# Fitting a minibinder to a Mucilaginibacter DNA-binding protein

The binder covers a long, alanine-rich helix on its target, a DNA-binding protein from Mucilaginibacter. Larger nonpolar side chains and several arginines border this surface, which the binder meets with two helices and a connecting loop.

Target sequence: MENLLSAHQLRTIVRQAAELGAIIALIRTGKLPPYLKKREAYRRYGRRYIEQLLASGELSIRSDGNNSAAWRIDRIEIEAIVRGLEIWRQL

Starting binder: EERRREKLQAFIRFLIRVFEAKLVEFFKRTDIDIDDDDIEEEVRRLVSLYGPEFEEAFLEGWEIFKELL

Here is the predicted structure of the unmutated complex.
Amino acid sequence: MENLLSAHQLRTIVRQAAELGAIIALIRTGKLPPYLKKREAYRRYGRRYIEQLLASGELSIRSDGNNSAAWRIDRIEIEAIVRGLEIWRQL
Amino acid sequence: EERRREKLQAFIRFLIRVFEAKLVEFFKRTDIDIDDDDIEEEVRRLVSLYGPEFEEAFLEGWEIFKELL
Repeated sequence: MENLLSAHQLRTIVRQAAELGAIIALIRTGKLPPYLKKREAYRRYGRRYIEQLLASGELSIRSDGNNSAAWRIDRIEIEAIVRGLEIWRQL
Repeated sequence: EERRREKLQAFIRFLIRVFEAKLVEFFKRTDIDIDDDDIEEEVRRLVSLYGPEFEEAFLEGWEIFKELL
């Protein structure tokens, strides 16, 4: 990764950065909820993937008190993981 | 290696904030109703609209960061 990026690598990095920026903008302008409930996260990203990220500690949950059934996932955190993985594969 | 990675990460964070800022301005003036089921498609559409400007900024900024390596 000490050489110049290829055109494909550049387009991938730009696309991933732009899409994450758009998600953050949607959250900041109130057009997208900042948290996902368990059911929503499983539906959007896949149950197995979410469980893997939680088990590895890469993804954090937000839980109020001792009720683990009410946990939520930070939307930016999961999106950053997904898109960061794609960016680093290109490097 | 660690220093080059840190500079690249800083550059990527800069690009994210530039695109965020452009879209925050747009979203303040536009009443968009986004369904969670359609968000990936809507985000891709928005990136398509603004991607060329973002890519141009990336290439210019990349030349600057490359010279700092």

Every structure here, like every gain, loss or tie, is computed rather than measured. Each mutant is built on the current lead and compared with it, and only improvements carry forward.

## 1. L15F

Problem: Would you expect L15F to destabilise the complex?

Solution: Yes, it is likely destabilised. The first-helix leucine rests against target A17, whereas the mutant cannot be placed reliably. A rigid aromatic ring may be too bulky here.

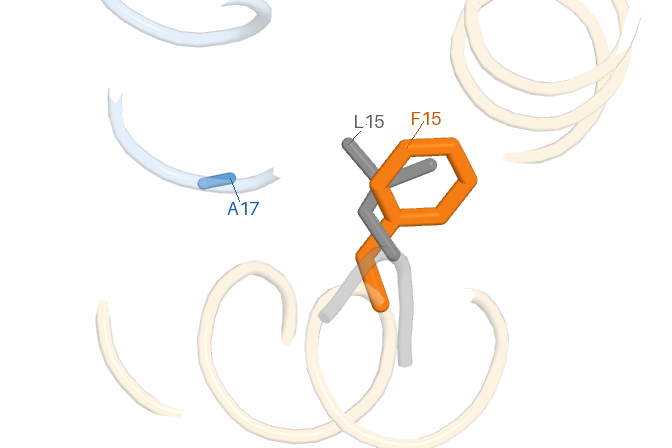
L15F beside target A17, with the old side chain gray, the new orange and the target blue. Each close-up shows one of several predicted models, with close polar atoms joined by dashes; a bond that most other predictions lack is treated as absent in the text.

## 2. F19L/D37A

Problem: Would you expect F19L/D37A to loosen the binder's hold?

Solution: Yes, the predicted hold loosens. Binder F19 covers target A18, and binder D37 forms a salt bridge with target R43. No clear arrangement emerges afterwards, and losing either ring or charge could be responsible.

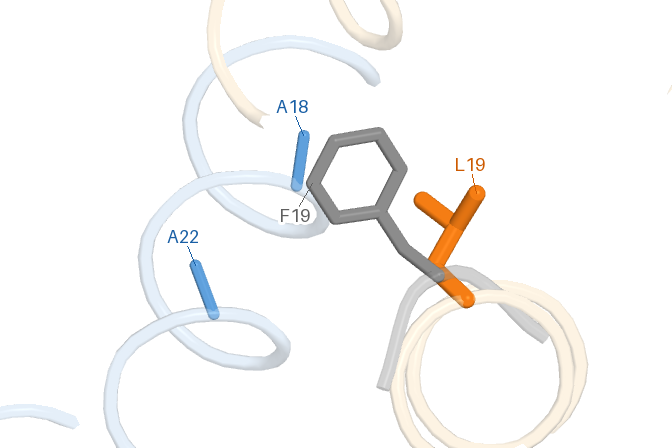
F19L with target A18 and A22.

## 3. L8I/V43I/L59A

Problem: In what direction, if any, does L8I/V43I/L59A move predicted binding?

Solution: Upward in the model, and all three carry forward. On the second helix, I43 keeps valine's contact with target E19 and adds I23, so its extra carbon may fill a gap. However, position 8 also shifts from target L91 to L5, and position 59 leaves target L10, so no one mutation earns the credit.

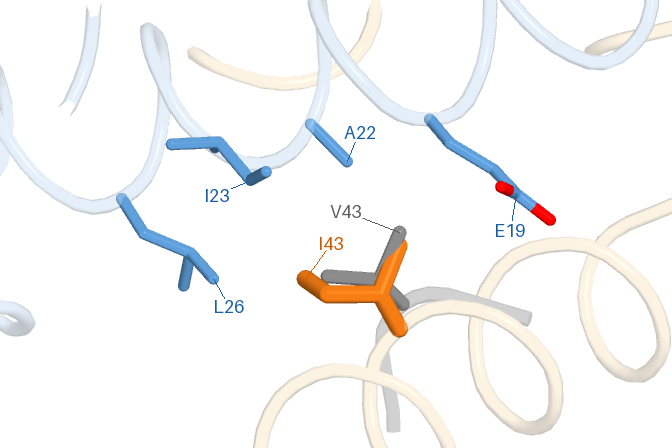
V43I with target E19, A22, I23 and L26.

## 4. K7L/I16L/R44H

Problem: With K7L/I16L/R44H, would the modelled binder hold on more firmly?

Solution: No, it is predicted to hold less firmly, with uncertain placement. In the current lead, K7 has no steady partner, binder R44 lies near like-charged target R15, and I16 meets target A17 and L20. Leucine's different branching may spoil that fit.

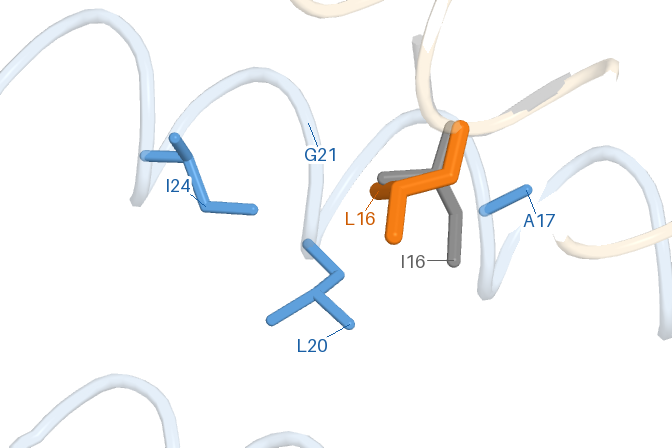
I16L with target A17 and L20.

## 5. F19L/I39D

Problem: Weaker or stronger: predicted binding with F19L/I39D?

Solution: Much weaker by computation, with no dependable geometry. Binder F19 spans target V14, A17 and A18, while I39 touches target L32. Leucine offers less surface than the ring, and aspartate probably pays to bury its charge.

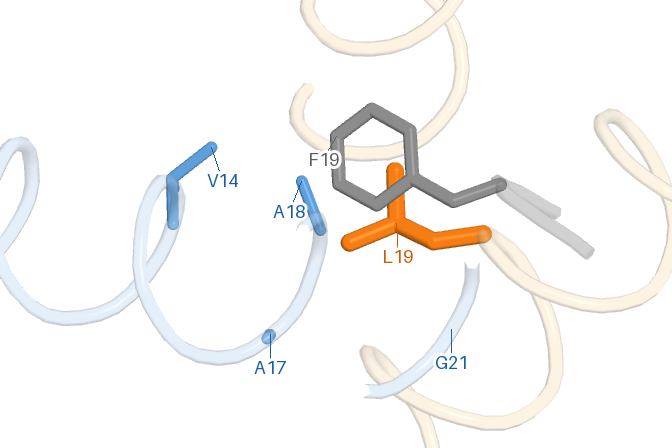
F19L with target V14, A17 and A18.

## 6. F65V

Problem: Would you expect F65V to destabilise the complex?

Solution: No, it is likely stabilised, and F65V joins the current lead. Near the binder's end, phenylalanine only grazes target L4, and valine makes no lasting contact. The benefit may be indirect: binder I32 now meets target K31 and binder R44 pairs with target E19, although binder E40 nears like-charged target E79.

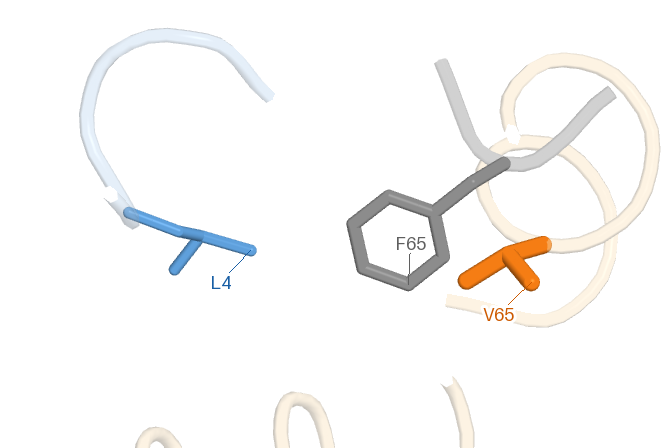
F65V with target L4.

## 7. V24I/I32P

Problem: Would you expect V24I/I32P to loosen the hold?

Solution: Yes, the predicted hold loosens greatly. Binder V24 lies against target A25 and R28, and loop residue I32 against target K31. The mutant has no convincing placement, perhaps because isoleucine crowds the helix or proline constrains the loop.

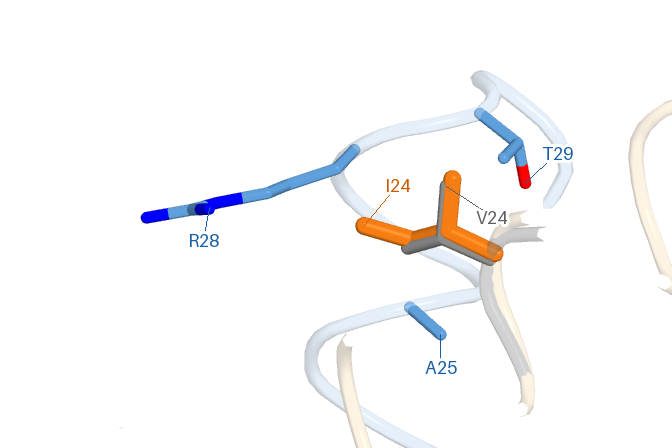
V24I with target A25, R28 and T29.

## 8. R4M/F19R/V24L

Problem: Which way, if any, does R4M/F19R/V24L move predicted binding?

Solution: Sharply downward in the model, leaving new contacts unresolved. Binder R4 normally hydrogen-bonds to the backbone of target L4, and V24 fits against target A25 and R28. Either change could hurt, as could putting arginine's charge on F19's nonpolar patch.

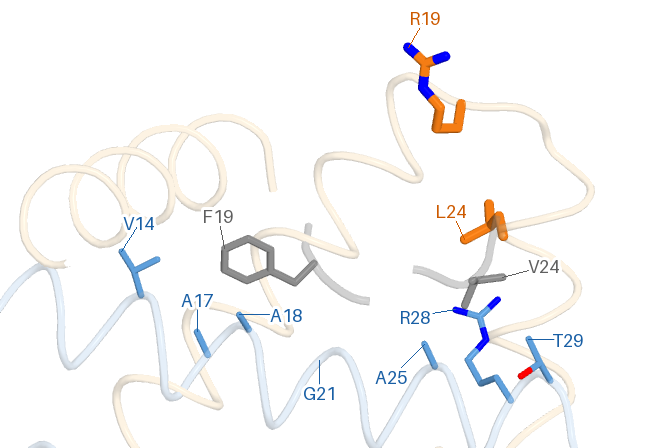
F19R/V24L laid onto the earlier pose, with target V14, A18, A25 and R28.

## 9. K7R/I34K/I43V

Problem: With K7R/I34K/I43V, would you expect a firmer hold?

Solution: No, the computed hold is less firm. Position 7 leaves target L4, loop position 34 trades target L26 for a brush with K31, and V43 keeps target E19 and A22 but loses I23 and L26. Binder I32 and D36 also lose contacts. Uncovering target L26 plausibly contributes.

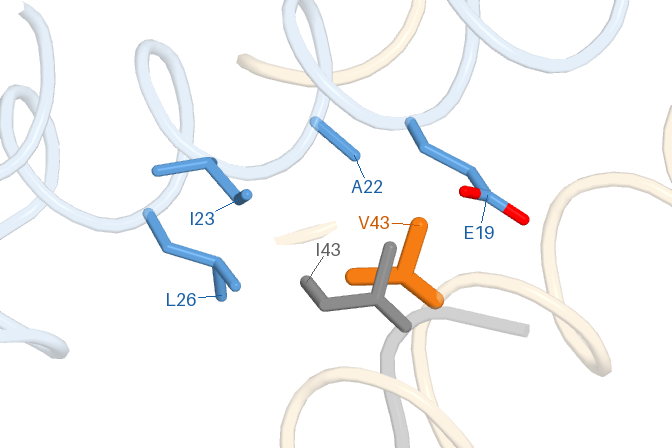
I43V with target E19, A22, I23 and L26.

## 10. F19A/L23A/I64K

Problem: Weaker or stronger: predicted binding with F19A/L23A/I64K?

Solution: Far weaker in the prediction, without a settled arrangement. Binder F19 and L23 cover target V14, A17, A18 and A22, while I64 has no steady contact. Alanines facing target alanines probably leave a hollow.

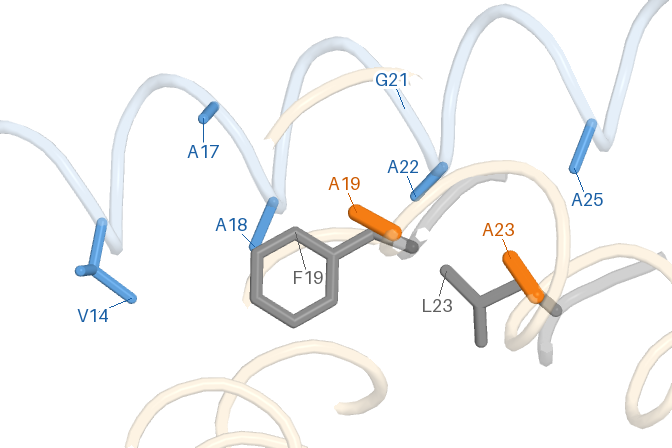
F19A/L23A with target V14, A17, A18 and A22.

## 11. E20Q/D36G/V47P

Problem: Would you expect E20Q/D36G/V47P to destabilise the complex?

Solution: Yes, severe destabilisation is predicted, and the geometry becomes uncertain. Binder E20 pairs with target R28, and D36 with target R44 and R75, salt bridges that neutral replacements cannot make. Proline may also distort the second helix where V47 meets target A18 and E19.

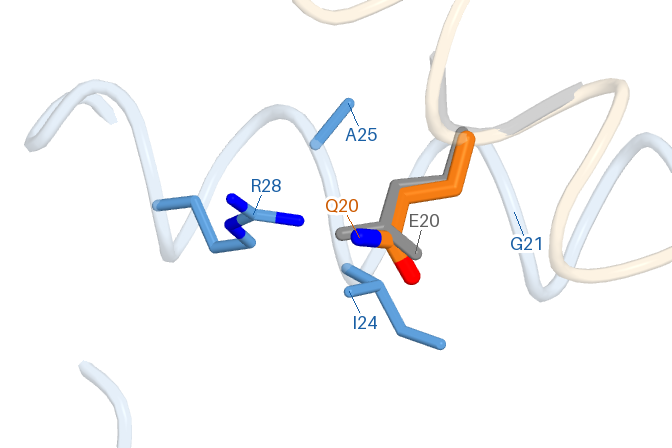
E20Q with target G21, I24 and R28.

## 12. I16G/F19M/V24R

Problem: Would you expect I16G/F19M/V24R to loosen the hold?

Solution: Yes, the modelled hold loosens greatly, and no reliable fit appears. These first-helix residues normally track the target helix from V14 to R28. Glycine removes a side chain, methionine lacks the flat ring, and arginine may repel target R28.

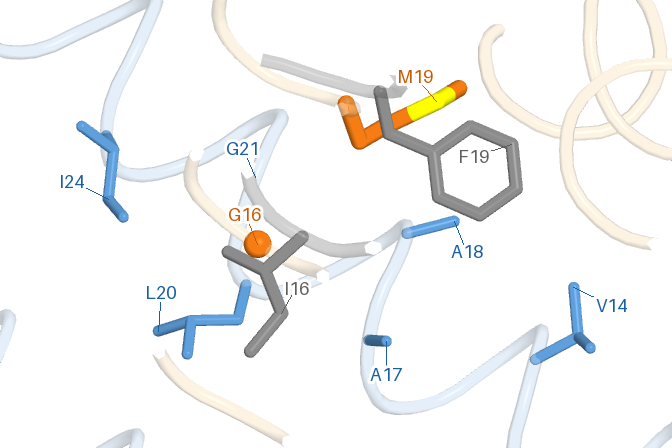
I16G/F19M with target V14, A17, A18 and L20.

## 13. I16R/D36H/F54M

Problem: In what direction, if any, does I16R/D36H/F54M move predicted binding?

Solution: Steeply downward by computation, with the binder's position unclear. F54 has no steady contact in the current lead, so suspicion falls on placing a charge against target A17 and L20, or forfeiting D36's salt bridges to target R44 and R75.

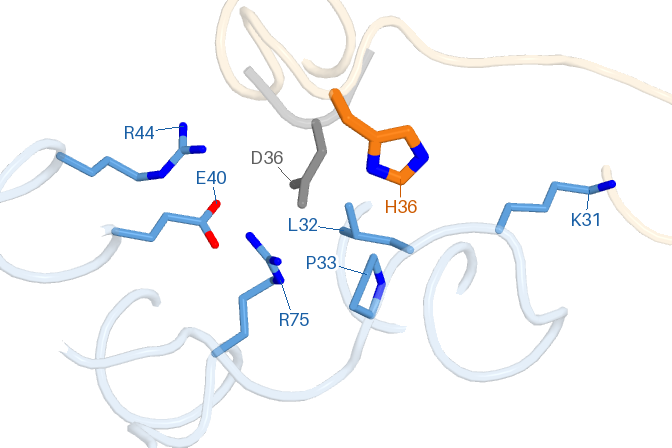
D36H with target E40, R44 and R75.

## 14. R4L/F11I/I16M

Problem: With R4L/F11I/I16M, would the modelled binder grip more firmly?

Solution: No, the predicted grip is far weaker, and new contacts cannot be trusted. Binder R4 bonds to the target backbone, F11 covers target L5, L10 and I13, and I16 meets target A17 and L20. All the replacements are nonpolar, suggesting that greasiness alone is insufficient.

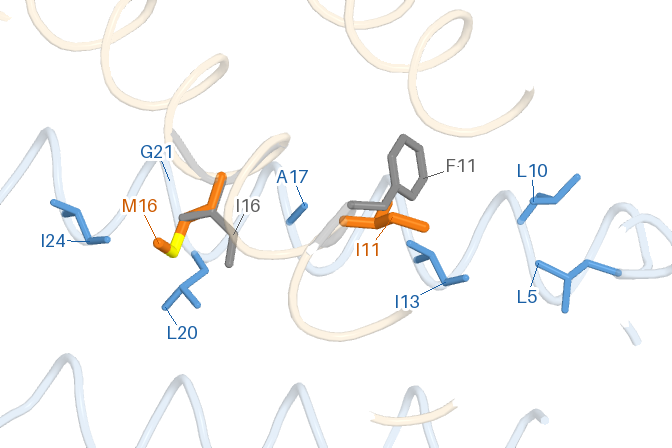
F11I/I16M with target L5, L10, I13, A17 and L20.

## 15. I34S/V47A

Problem: Weaker or stronger: predicted binding with I34S/V47A?

Solution: Much weaker in the model, which finds no secure placement. Binder I34 covers target L26, and V47 meets target A18 and E19. Both side chains shrink, probably thinning the packing at two separate sites.

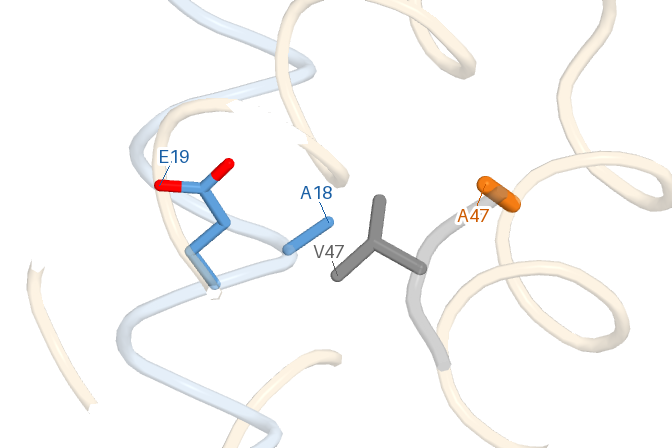
V47A laid onto the earlier pose, with target A18 and E19.

## 16. Q9N/G51M

Problem: Would you expect Q9N/G51M to destabilise the complex?

Solution: No, it is likely stabilised, and both mutations are kept. M51 reaches target R11, V14 and R15, where glycine has no steady contact, and its flexible chain suits valine and the arginines' hydrocarbon stems. N9 stays against target W88 and adds a hydrogen bond. Either could help. Meanwhile, binder F58 gains target L5 and I13 as I8 and F11 lose contacts there.

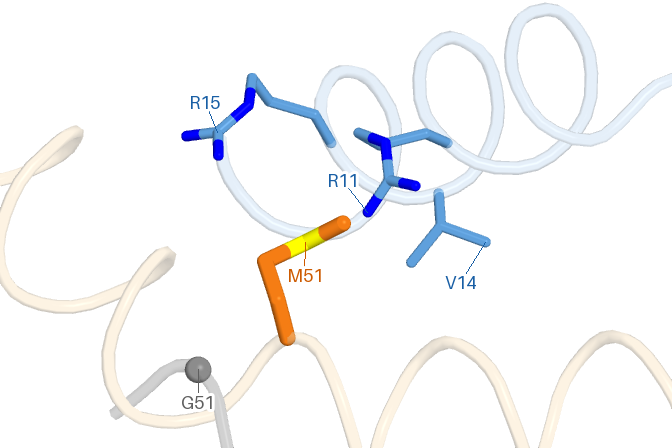
G51M with target R11, V14 and R15.

## 17. E1S/F58A/K66S

Problem: Would you expect E1S/F58A/K66S to loosen the hold?

Solution: No, the predicted hold tightens, making this the current lead. F58 covers target L5, L10, I13 and V14, whereas alanine merely skims V14. Positions 1 and 66 have little or no contact before or after. Binder F11 now meets target L10 and I13, and I8 regains target L91, but E55 and W62 lose contacts. Repacking may help, though the contacts do not clearly explain the gain.

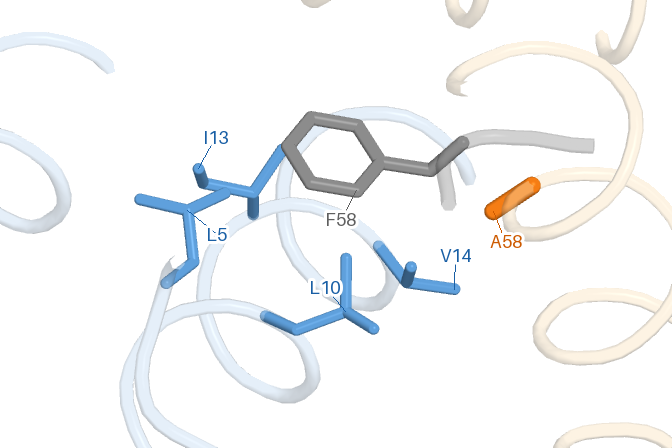
F58A with target L5, L10, I13 and V14.

## 18. F11W/I16V

Problem: Which way, if any, does F11W/I16V move predicted binding?

Solution: The estimate stays about level, so the current lead stands. W11 retains target L10 and I13, and V16 retains target A17 and L20, while other contacts come and go. Preserving an aromatic ring and a beta-branched side chain may explain the tolerance.

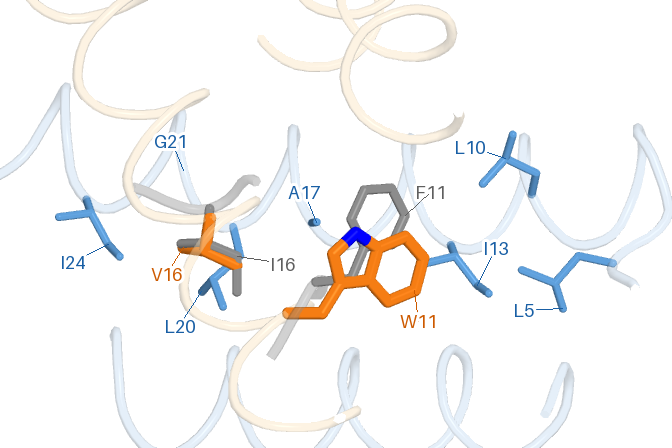
F11W/I16V with target L10, I13, A17 and L20.

## 19. R4K/I39V/A58M

Problem: With R4K/I39V/A58M, would you expect a firmer hold?

Solution: No, the computed hold is far less firm. K4 touches target L4 but lacks arginine's hydrogen bond to the backbone of target E2. V39 keeps target L32 but loses L26. M58 presses on target V14, while binder M51 loses target R11. Lost contacts or renewed bulk at 58 could each contribute.

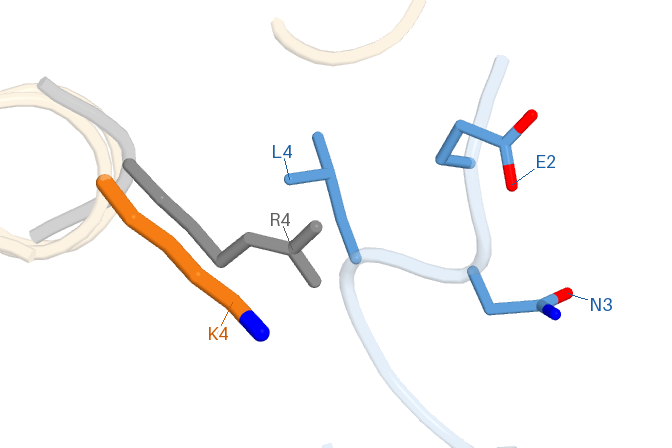
R4K with target E2, N3 and L4.

## What the predictions favor

The best design is mutant 17, which carries E1S/L8I/Q9N/V43I/G51M/F58A/L59A/F65V/K66S. It has a confidently modelled interface and is predicted to bind far better than the start.

Final binder: SERRREKINAFIRFLIRVFEAKLVEFFKRTDIDIDDDDIEEEIRRLVSLYMPEFEEAAAEGWEIVSELL

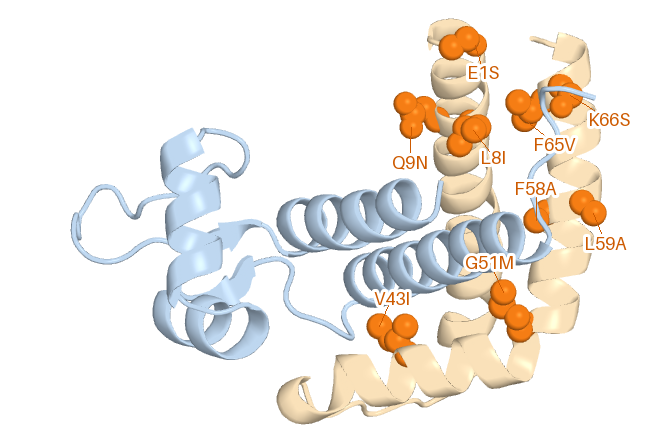
The final complex, with the target pale blue, the binder pale orange and changed side chains as orange spheres.

The predictions favor closely fitted nonpolar side chains along the target helix, though most individual preferences are inferred from combined mutations. On the binder's first helix, that means an aromatic at 11, leucine at 15 and 23, isoleucine or valine at 16, phenylalanine at 19 and valine at 24. Beyond it, isoleucines at 34, 39 and 43 surround target L26, while V47 and M51 extend coverage toward target R11. Acidic residues at 20, 36 and 37 complement the bordering target arginines.

Smaller side chains are favored at binder positions 58 and 65. The changes to avoid, by these predictions, are charges on the nonpolar face, loss of the salt bridges, prolines at contact positions and trimming the residues that cover the target's alanines and L26.